Designing a minibinder for a SnoaL-like domain

How can a small helical protein cover a greasy surface while also satisfying the charges around it? The target, a SnoaL-like domain-containing protein from Sphingomonadales, presents nonpolar residues and exposed backbone alongside acidic and basic side chains. Nothing here is tested at the bench: all structures and effects on binding come from computation.

Target sequence: MSDAIEQIRLLKARYFRFMDGKDWAGLRTLFTDDVILDVRGGLAPSKIDDSYAEPPVRGADEAVAFLRGALDATVSIHQGYMPEITIIDDENASGIWAMADIIRAPEGAPFREMRGHGHYHETYRRIGGDWRIATLRLTRLAVDIS

Starting binder, 77 residues: SSKRRLTPEERERLAEEAVEKVMKRLKERGVKFDEKITRRQIRRIALYFLLFMKGGNLDVEAYAELLAEGMIKIIRD

Folding the sequences together gives this model.
Amino acid sequence: MSDAIEQIRLLKARYFRFMDGKDWAGLRTLFTDDVILDVRGGLAPSKIDDSYAEPPVRGADEAVAFLRGALDATVSIHQGYMPEITIIDDENASGIWAMADIIRAPEGAPFREMRGHGHYHETYRRIGGDWRIATLRLTRLAVDIS
Amino acid sequence: SSKRRLTPEERERLAEEAVEKVMKRLKERGVKFDEKITRRQIRRIALYFLLFMKGGNLDVEAYAELLAEGMIKIIRD
């Protein structure tokens, strides 16, 4: 059980490294097949008033395609801190991570740099002895664009 | 100049504009793609960034070109 917390820390570390290193095949391996990726959040959890409500991304292939589409041409830096990891049982866990990101956009983008701070709200599932991200919701505390 | 965040209505309009411009570019490049899936992905990407953007500096034409090139790479991979 204590080993599970360390494995989940490694899982999230690989998530950041693969995503920012543009290793999309590696990133795919970190998701459950049925992952739910919800990065629609604006300010504070559950406070986004958004009548345009787009459903969250469902499925690992679609999640990777979305992240690749958004980030492949950018220099991105995503980091997580101070996780609150809860082991629910042998196959299920959850985590809340403080996070920060920097996205430096290429020529043609409508911004040069986006800096954000917030939290990842995640669940994890153990499959075949390996922990994977089952749900990921990003909420924002602050975002600066220049 | 424009230091206020976009309204939800402005974000929807700009996202739809970006989607249409990307789809046009993909068709012009002759790539084969699933239109429904591709529209959904482009819309998600656009809205993700538009949520936090401020008005006045949005060159949707240039952004659509960037997104189209990215999508072509994904489709051909």

Each trial mutates the parent sequence, meaning the best binder so far. Mutations always refer to the binder.

1. How would you describe the impact of D77S on binding? Prediction: strongly negative, most likely. The binder's terminal D77 forms a salt bridge with target R68. Serine has no charge to offer, and the binder adopts a different pose, with S77 against target L71 and making a backbone hydrogen bond to H78. The ion pair may help hold the original placement. The parent stays.

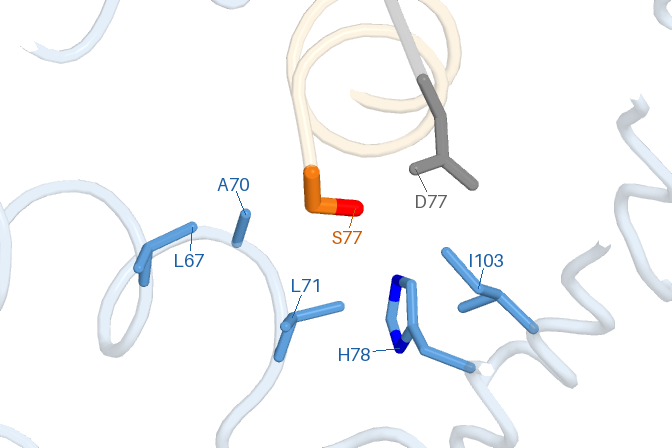
D77S near target L71 and H78, with the old binder overlaid on the new pose (old side chain gray, new orange, target blue). In every panel, a dashed line is a polar contact in that particular model; only those that persist from model to model count as bonds in the text.

2. Would the I45M variant bind less well than the parent sequence? Prediction: yes, much less well. In helix 2, either side chain rests on target F66, G69 and A70, but with methionine, binder Q41 loses target E62 and F66, and binder A62 loses G108. Compact, branched isoleucine may seat the helix better than a longer, flexible chain. I45 stays.

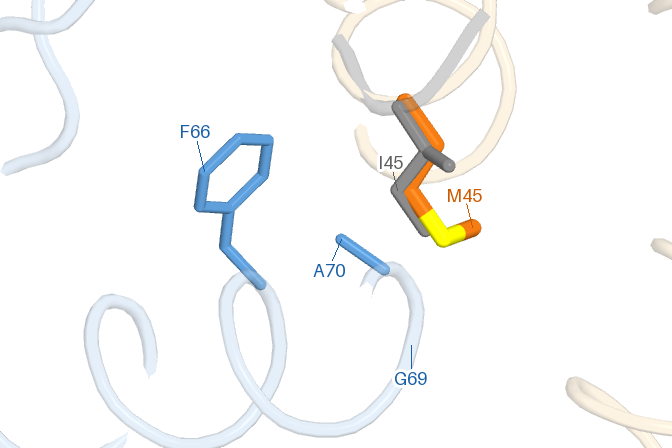
I45M with target F66, G69 and A70.

3. Evaluate K54I: better binder, worse binder, or equivalent? Prediction: better binder. This loop lysine has no lasting partner, whereas isoleucine meets target I145, plausibly burying more nonpolar surface. Nearby contacts rearrange: binder Y48 gains target F66 and gives up its hydrogen bond to R140. K54I enters the parent sequence.

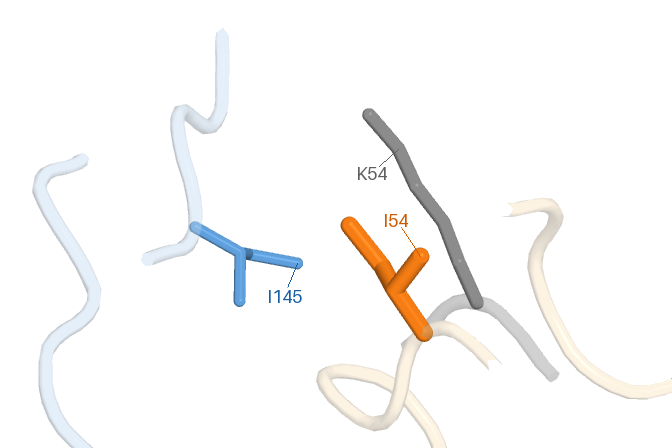
K54I with target I145.

4. Does A62M/L66F bind less or more avidly than the parent? Prediction: far less avidly. In helix 3, A62 only grazes target G108, and L66 lies on P106 and A109. Both larger replacements reach target P110, while binder F49 and L50 lose hold of it. The added bulk may crowd helix 2 off this loop, though neither mutation can be blamed alone. Both are dropped.

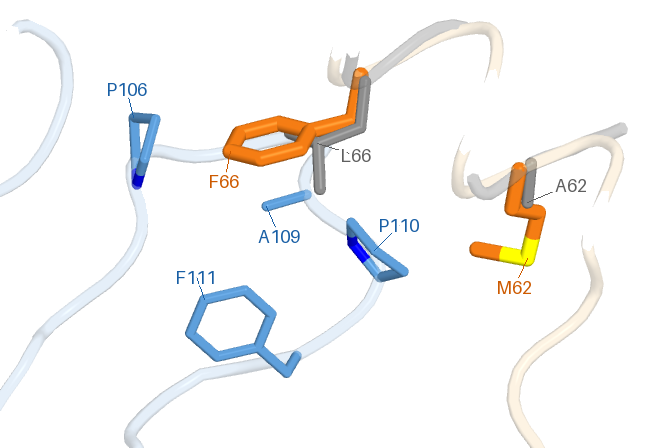
A62M/L66F with target P106, A109, P110 and F111, the old binder overlaid on the new pose.

5. Describe the change in affinity resulting from Q41R. Prediction: affinity rises. Q41 in helix 2 hydrogen-bonds to the backbone of target E62 and leans on F66. Arginine instead pairs with the E62 carboxylate and lies against A65, while binder R44 gives up its own bridge to E62. Position 41 may be the better place from which to meet that charge. Q41R is carried forward.

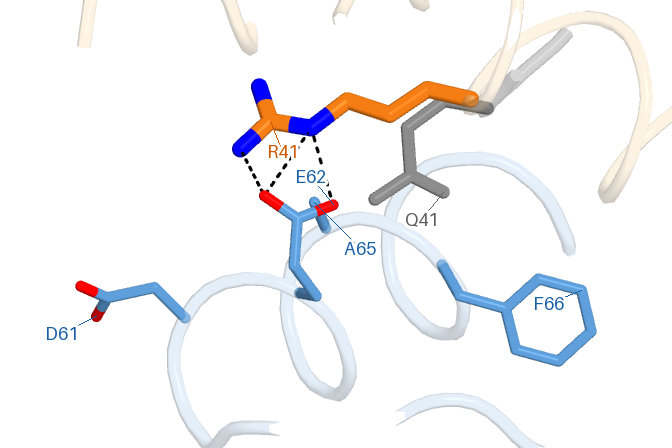
Q41R with target D61, E62, A65 and F66.

6. What is the binding outcome of R41H/L66R? Prediction: a large reduction. Histidine touches target E62 without a salt bridge, although binder R44 resumes that pairing. Arginine at 66 keeps target P106 and bonds to the E107 backbone but loses A109, and binder K73 parts from target D72. Either mutation could be responsible, and neither is kept.

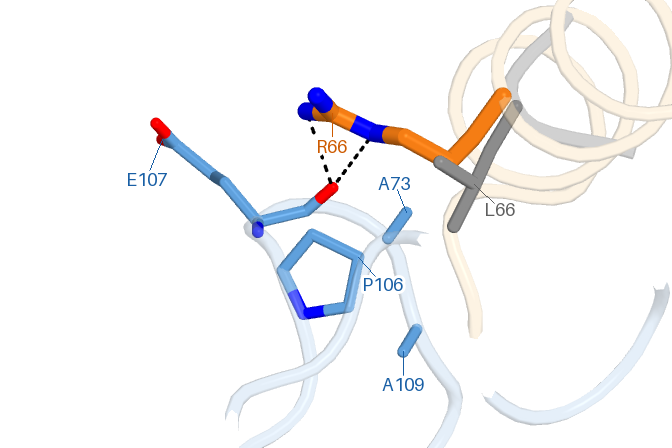
L66R with target A73, P106, E107 and A109.

7. What impact does E12R have on binding? Prediction: negligible, most likely. E12 in helix 1 merely brushes target Y52, and arginine brushes S51 and Y52. Such a peripheral position seems indifferent to charge reversal. The parent is unchanged.

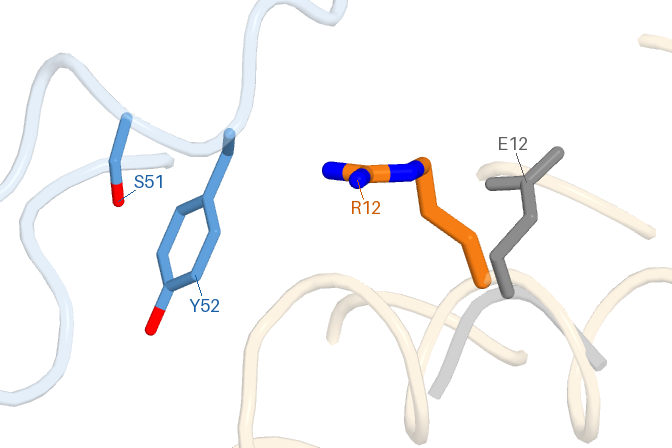
E12R with target S51 and Y52.

8. Would R40K/R44Q bind less well than the parent? Prediction: yes, far less well. In helix 2, R40 forms a salt bridge with target E62 that lysine, despite its charge, does not maintain. R44 lies across target V57 and F66, while the shorter glutamine reaches only F66. This trial cannot separate the losses, and both arginines stay.

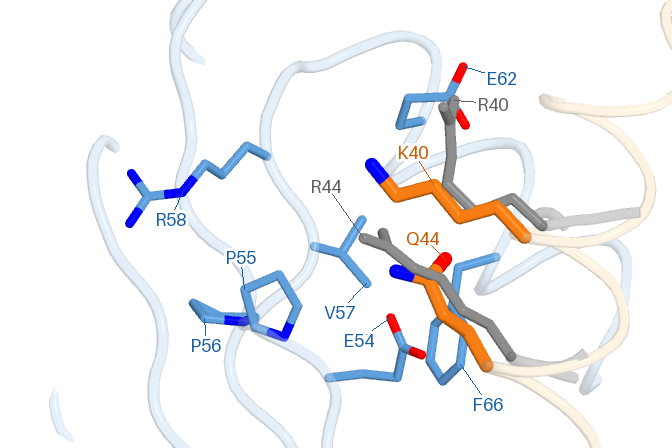
R40K/R44Q with target V57, E62, F66 and neighbouring residues.

9. Evaluate M53N: better, worse, or equivalent? Prediction: a much worse binder. Both residues touch target P110 from the loop after helix 2. Small, polar asparagine may cover the proline ring poorly, but the contacts do not explain so large a drop. M53 stays.

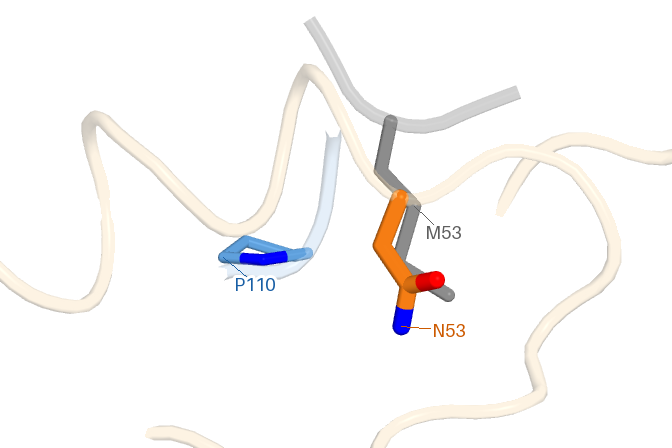
M53N with target P110.

10. Does I37L bind less or more avidly than the parent? Prediction: about equally avidly. Either isomer in helix 2 only skims target E62. Binder R44 gains a hydrogen bond to the target P55 backbone and binder L51 meets target L43, with no evident benefit. The parent stands.

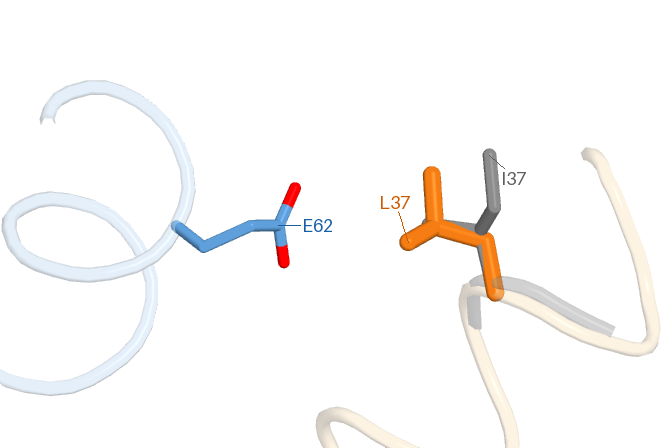
I37L with target E62.

11. How does affinity change with I74V? Prediction: affinity holds steady. Valine is a carbon smaller but keeps this helix 3 position against target A65 and R68. Elsewhere, gains and losses in packing by helix 2 appear to balance. I74 stays.

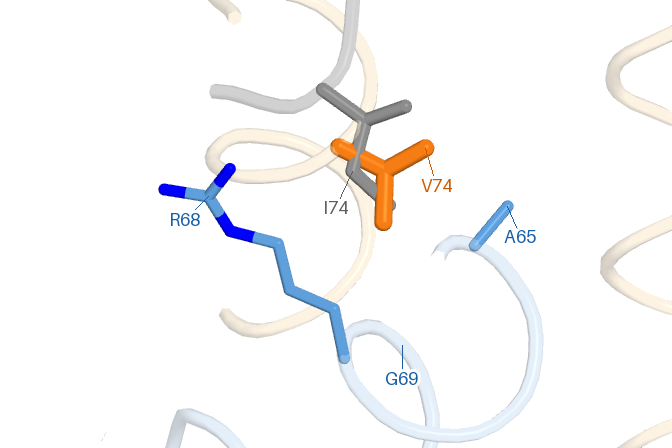
I74V with target A65, R68 and G69.

12. What is the binding outcome of I37L/F49Q? Prediction: an improvement. Position 37 still only skims target E62. In helix 2, F49 sits against target A70, T74, P110 and F111; glutamine keeps P110 and F111 and hydrogen-bonds to the A70 backbone. Binder R11 also gains a salt bridge with target D50. Since I37L alone is neutral on this parent, F49Q probably supplies the gain, perhaps by satisfying that backbone with a slimmer side chain. Both mutations join the parent sequence.

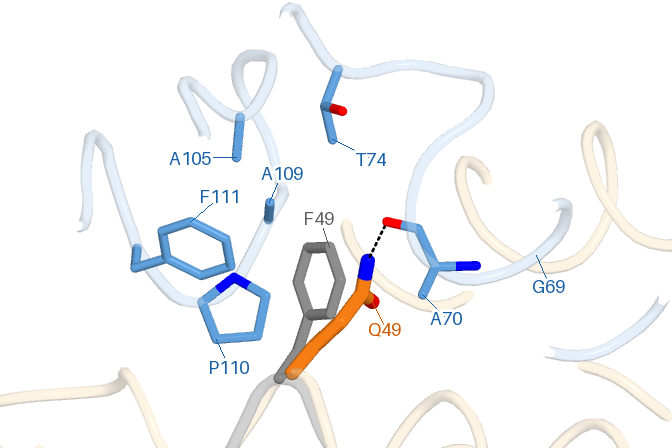
F49Q with target A70, T74, P110, F111 and neighbouring residues.

13. How would you describe the impact of M53H? Prediction: negligible, most likely. Histidine keeps methionine's contact with target P110 and adds a hydrogen bond to its backbone, while the binder's R11 bridge to D50 lapses. Its ring may cover the proline better than asparagine does, so polarity itself seems tolerable. M53 stays.

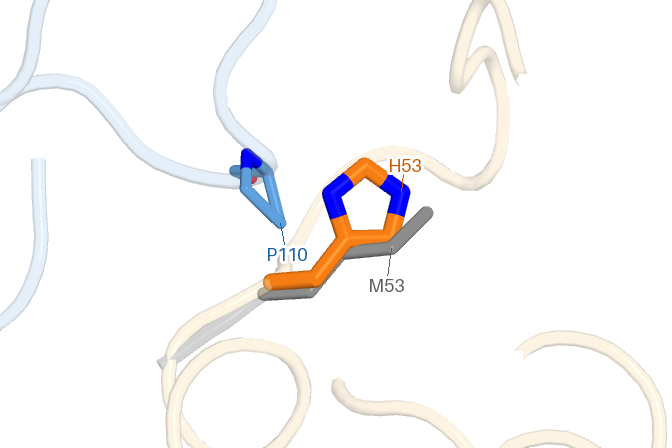
M53H with target P110.

14. Would L47M bind less well than the parent? Prediction: no, about as well. Both nonpolar chains rest against target E54 from helix 2. Binder R44 regains target E62, while binder I45 loses F66 and R11 loses D50, possibly an even trade. L47 stays.

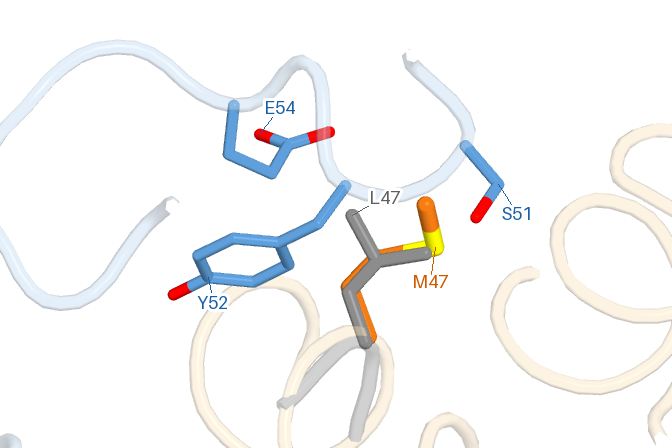
L47M with target S51, Y52 and E54.

15. Evaluate L50N: better, worse, or equivalent? Prediction: equivalent. Leucine in helix 2 presses on target P110, which asparagine hardly reaches, and binder I45 again loses target F66. Other binder residues also cover P110, which may make this leucine dispensable. The parent is unchanged.

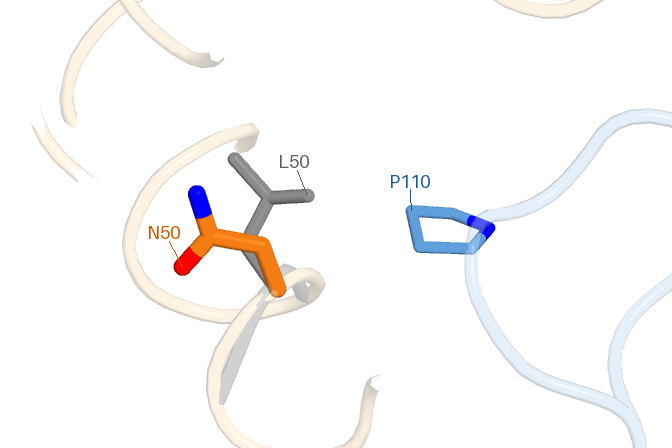
L50N with target P110.

16. Does Q49Y bind less or more avidly than the parent? Prediction: less avidly. Tyrosine also bonds to the target A70 backbone, keeps P110 and F111, and adds packing on A70 and A109. However, binder R5 loses its hydrogen bond to the target V143 backbone, and R11 loses D50. With both phenylalanine and tyrosine trailing glutamine, an aromatic ring may be too bulky here. Q49 stays.

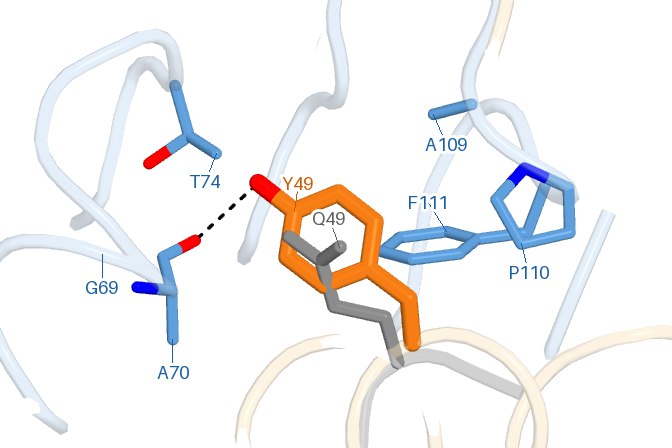
Q49Y with target A70, A109, P110, F111 and neighbouring residues.

17. Describe the change in affinity resulting from L37I/L51M. Prediction: affinity holds steady. Position 37 remains at the fringe of target E62. Late in helix 2, methionine at 51 trades target L43 for Y52, one hydrophobic partner for another, and binder R11 lets go of D50. Neither mutation is kept.

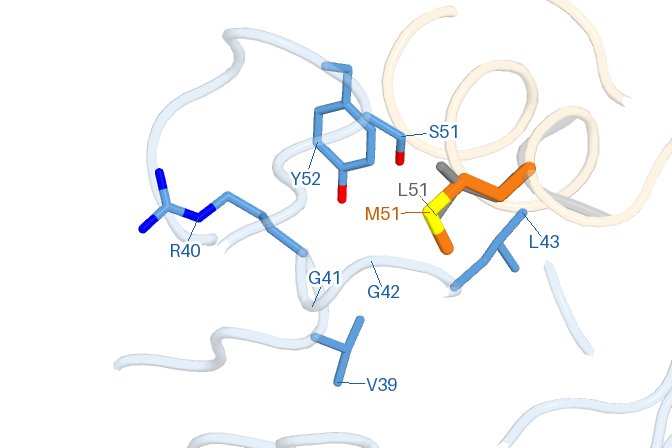
L51M with target L43, Y52 and neighbouring residues.

18. What is the binding outcome of L51I? Prediction: no meaningful shift. Isoleucine keeps target L43 and adds Y52, while binder R5, R11 and I45 lose target V143, D50 and F66, respectively. This position seems to accept varied nonpolar shapes. L51 stays.

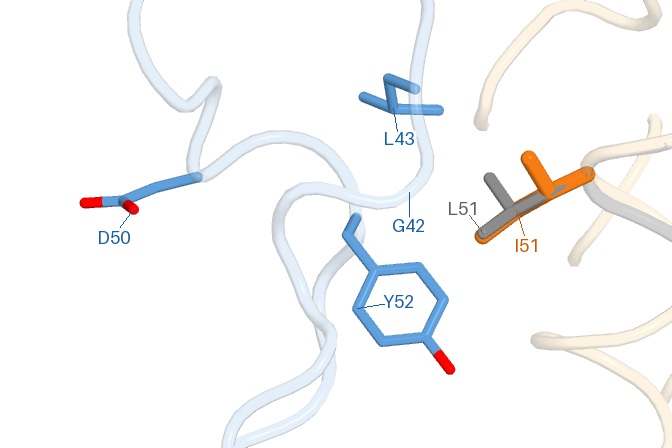
L51I with target G42, L43, D50 and Y52.

19. What impact does R44Q have on binding? Prediction: negligible, most likely. Glutamine keeps target F66 and gives up V57, and the binder's R11 bridge to D50 lapses. This points toward R40K, or the combination, as the cause of the drop in trial 8, although the parent has since changed. R44 stays.

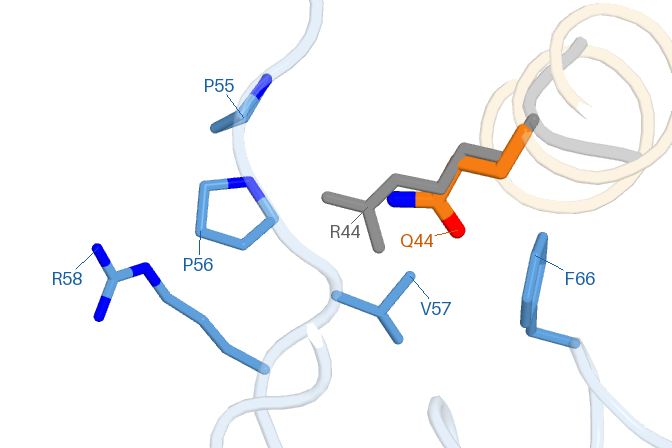
R44Q with target V57, F66 and neighbouring residues.

The best design comes from trial 12 and carries I37L/Q41R/F49Q/K54I. It is predicted to bind far better than the starting binder, with a confidently modelled interface.

Final binder: SSKRRLTPEERERLAEEAVEKVMKRLKERGVKFDEKLTRRRIRRIALYQLLFMIGGNLDVEAYAELLAEGMIKIIRD

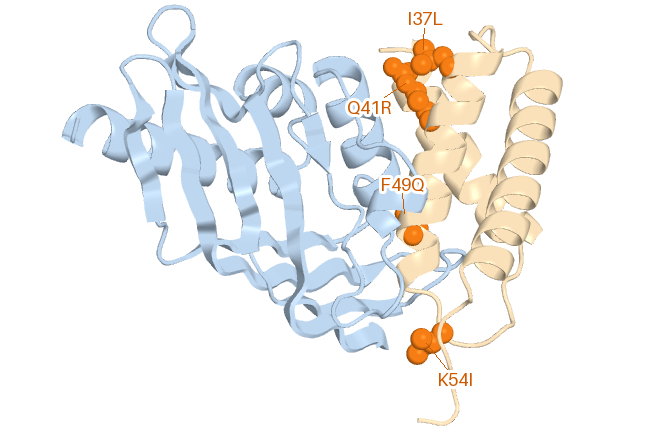
The final complex, target pale blue and binder pale orange, with side chains that differ from the start as orange spheres.

What does this target want from a binder? The predictions favor a nonpolar centre: branched I45 on target F66 and G69, isoleucine at 54 on target I145, and methionine or histidine at 53 over target P110. Binder Y48 and F52 also sit in this centre, though neither is varied. At 49, glutamine is favored over aromatic rings, bonding to the target A70 backbone while still touching P110 and F111.

Around that centre, the predictions favor complementary charges: arginine at 41 for target E62 and aspartate at 77 for target R68. Keeping R40 is prudent, although it has no steady contact in the final model. Binder positions 12, 37, 44, 47, 50, 51 and 74 tolerate the replacements tried. The predictions argue against methionine at 45, asparagine at 53, serine at 77, enlarging 62 and 66 together, and the pairs R41H/L66R and R40K/R44Q.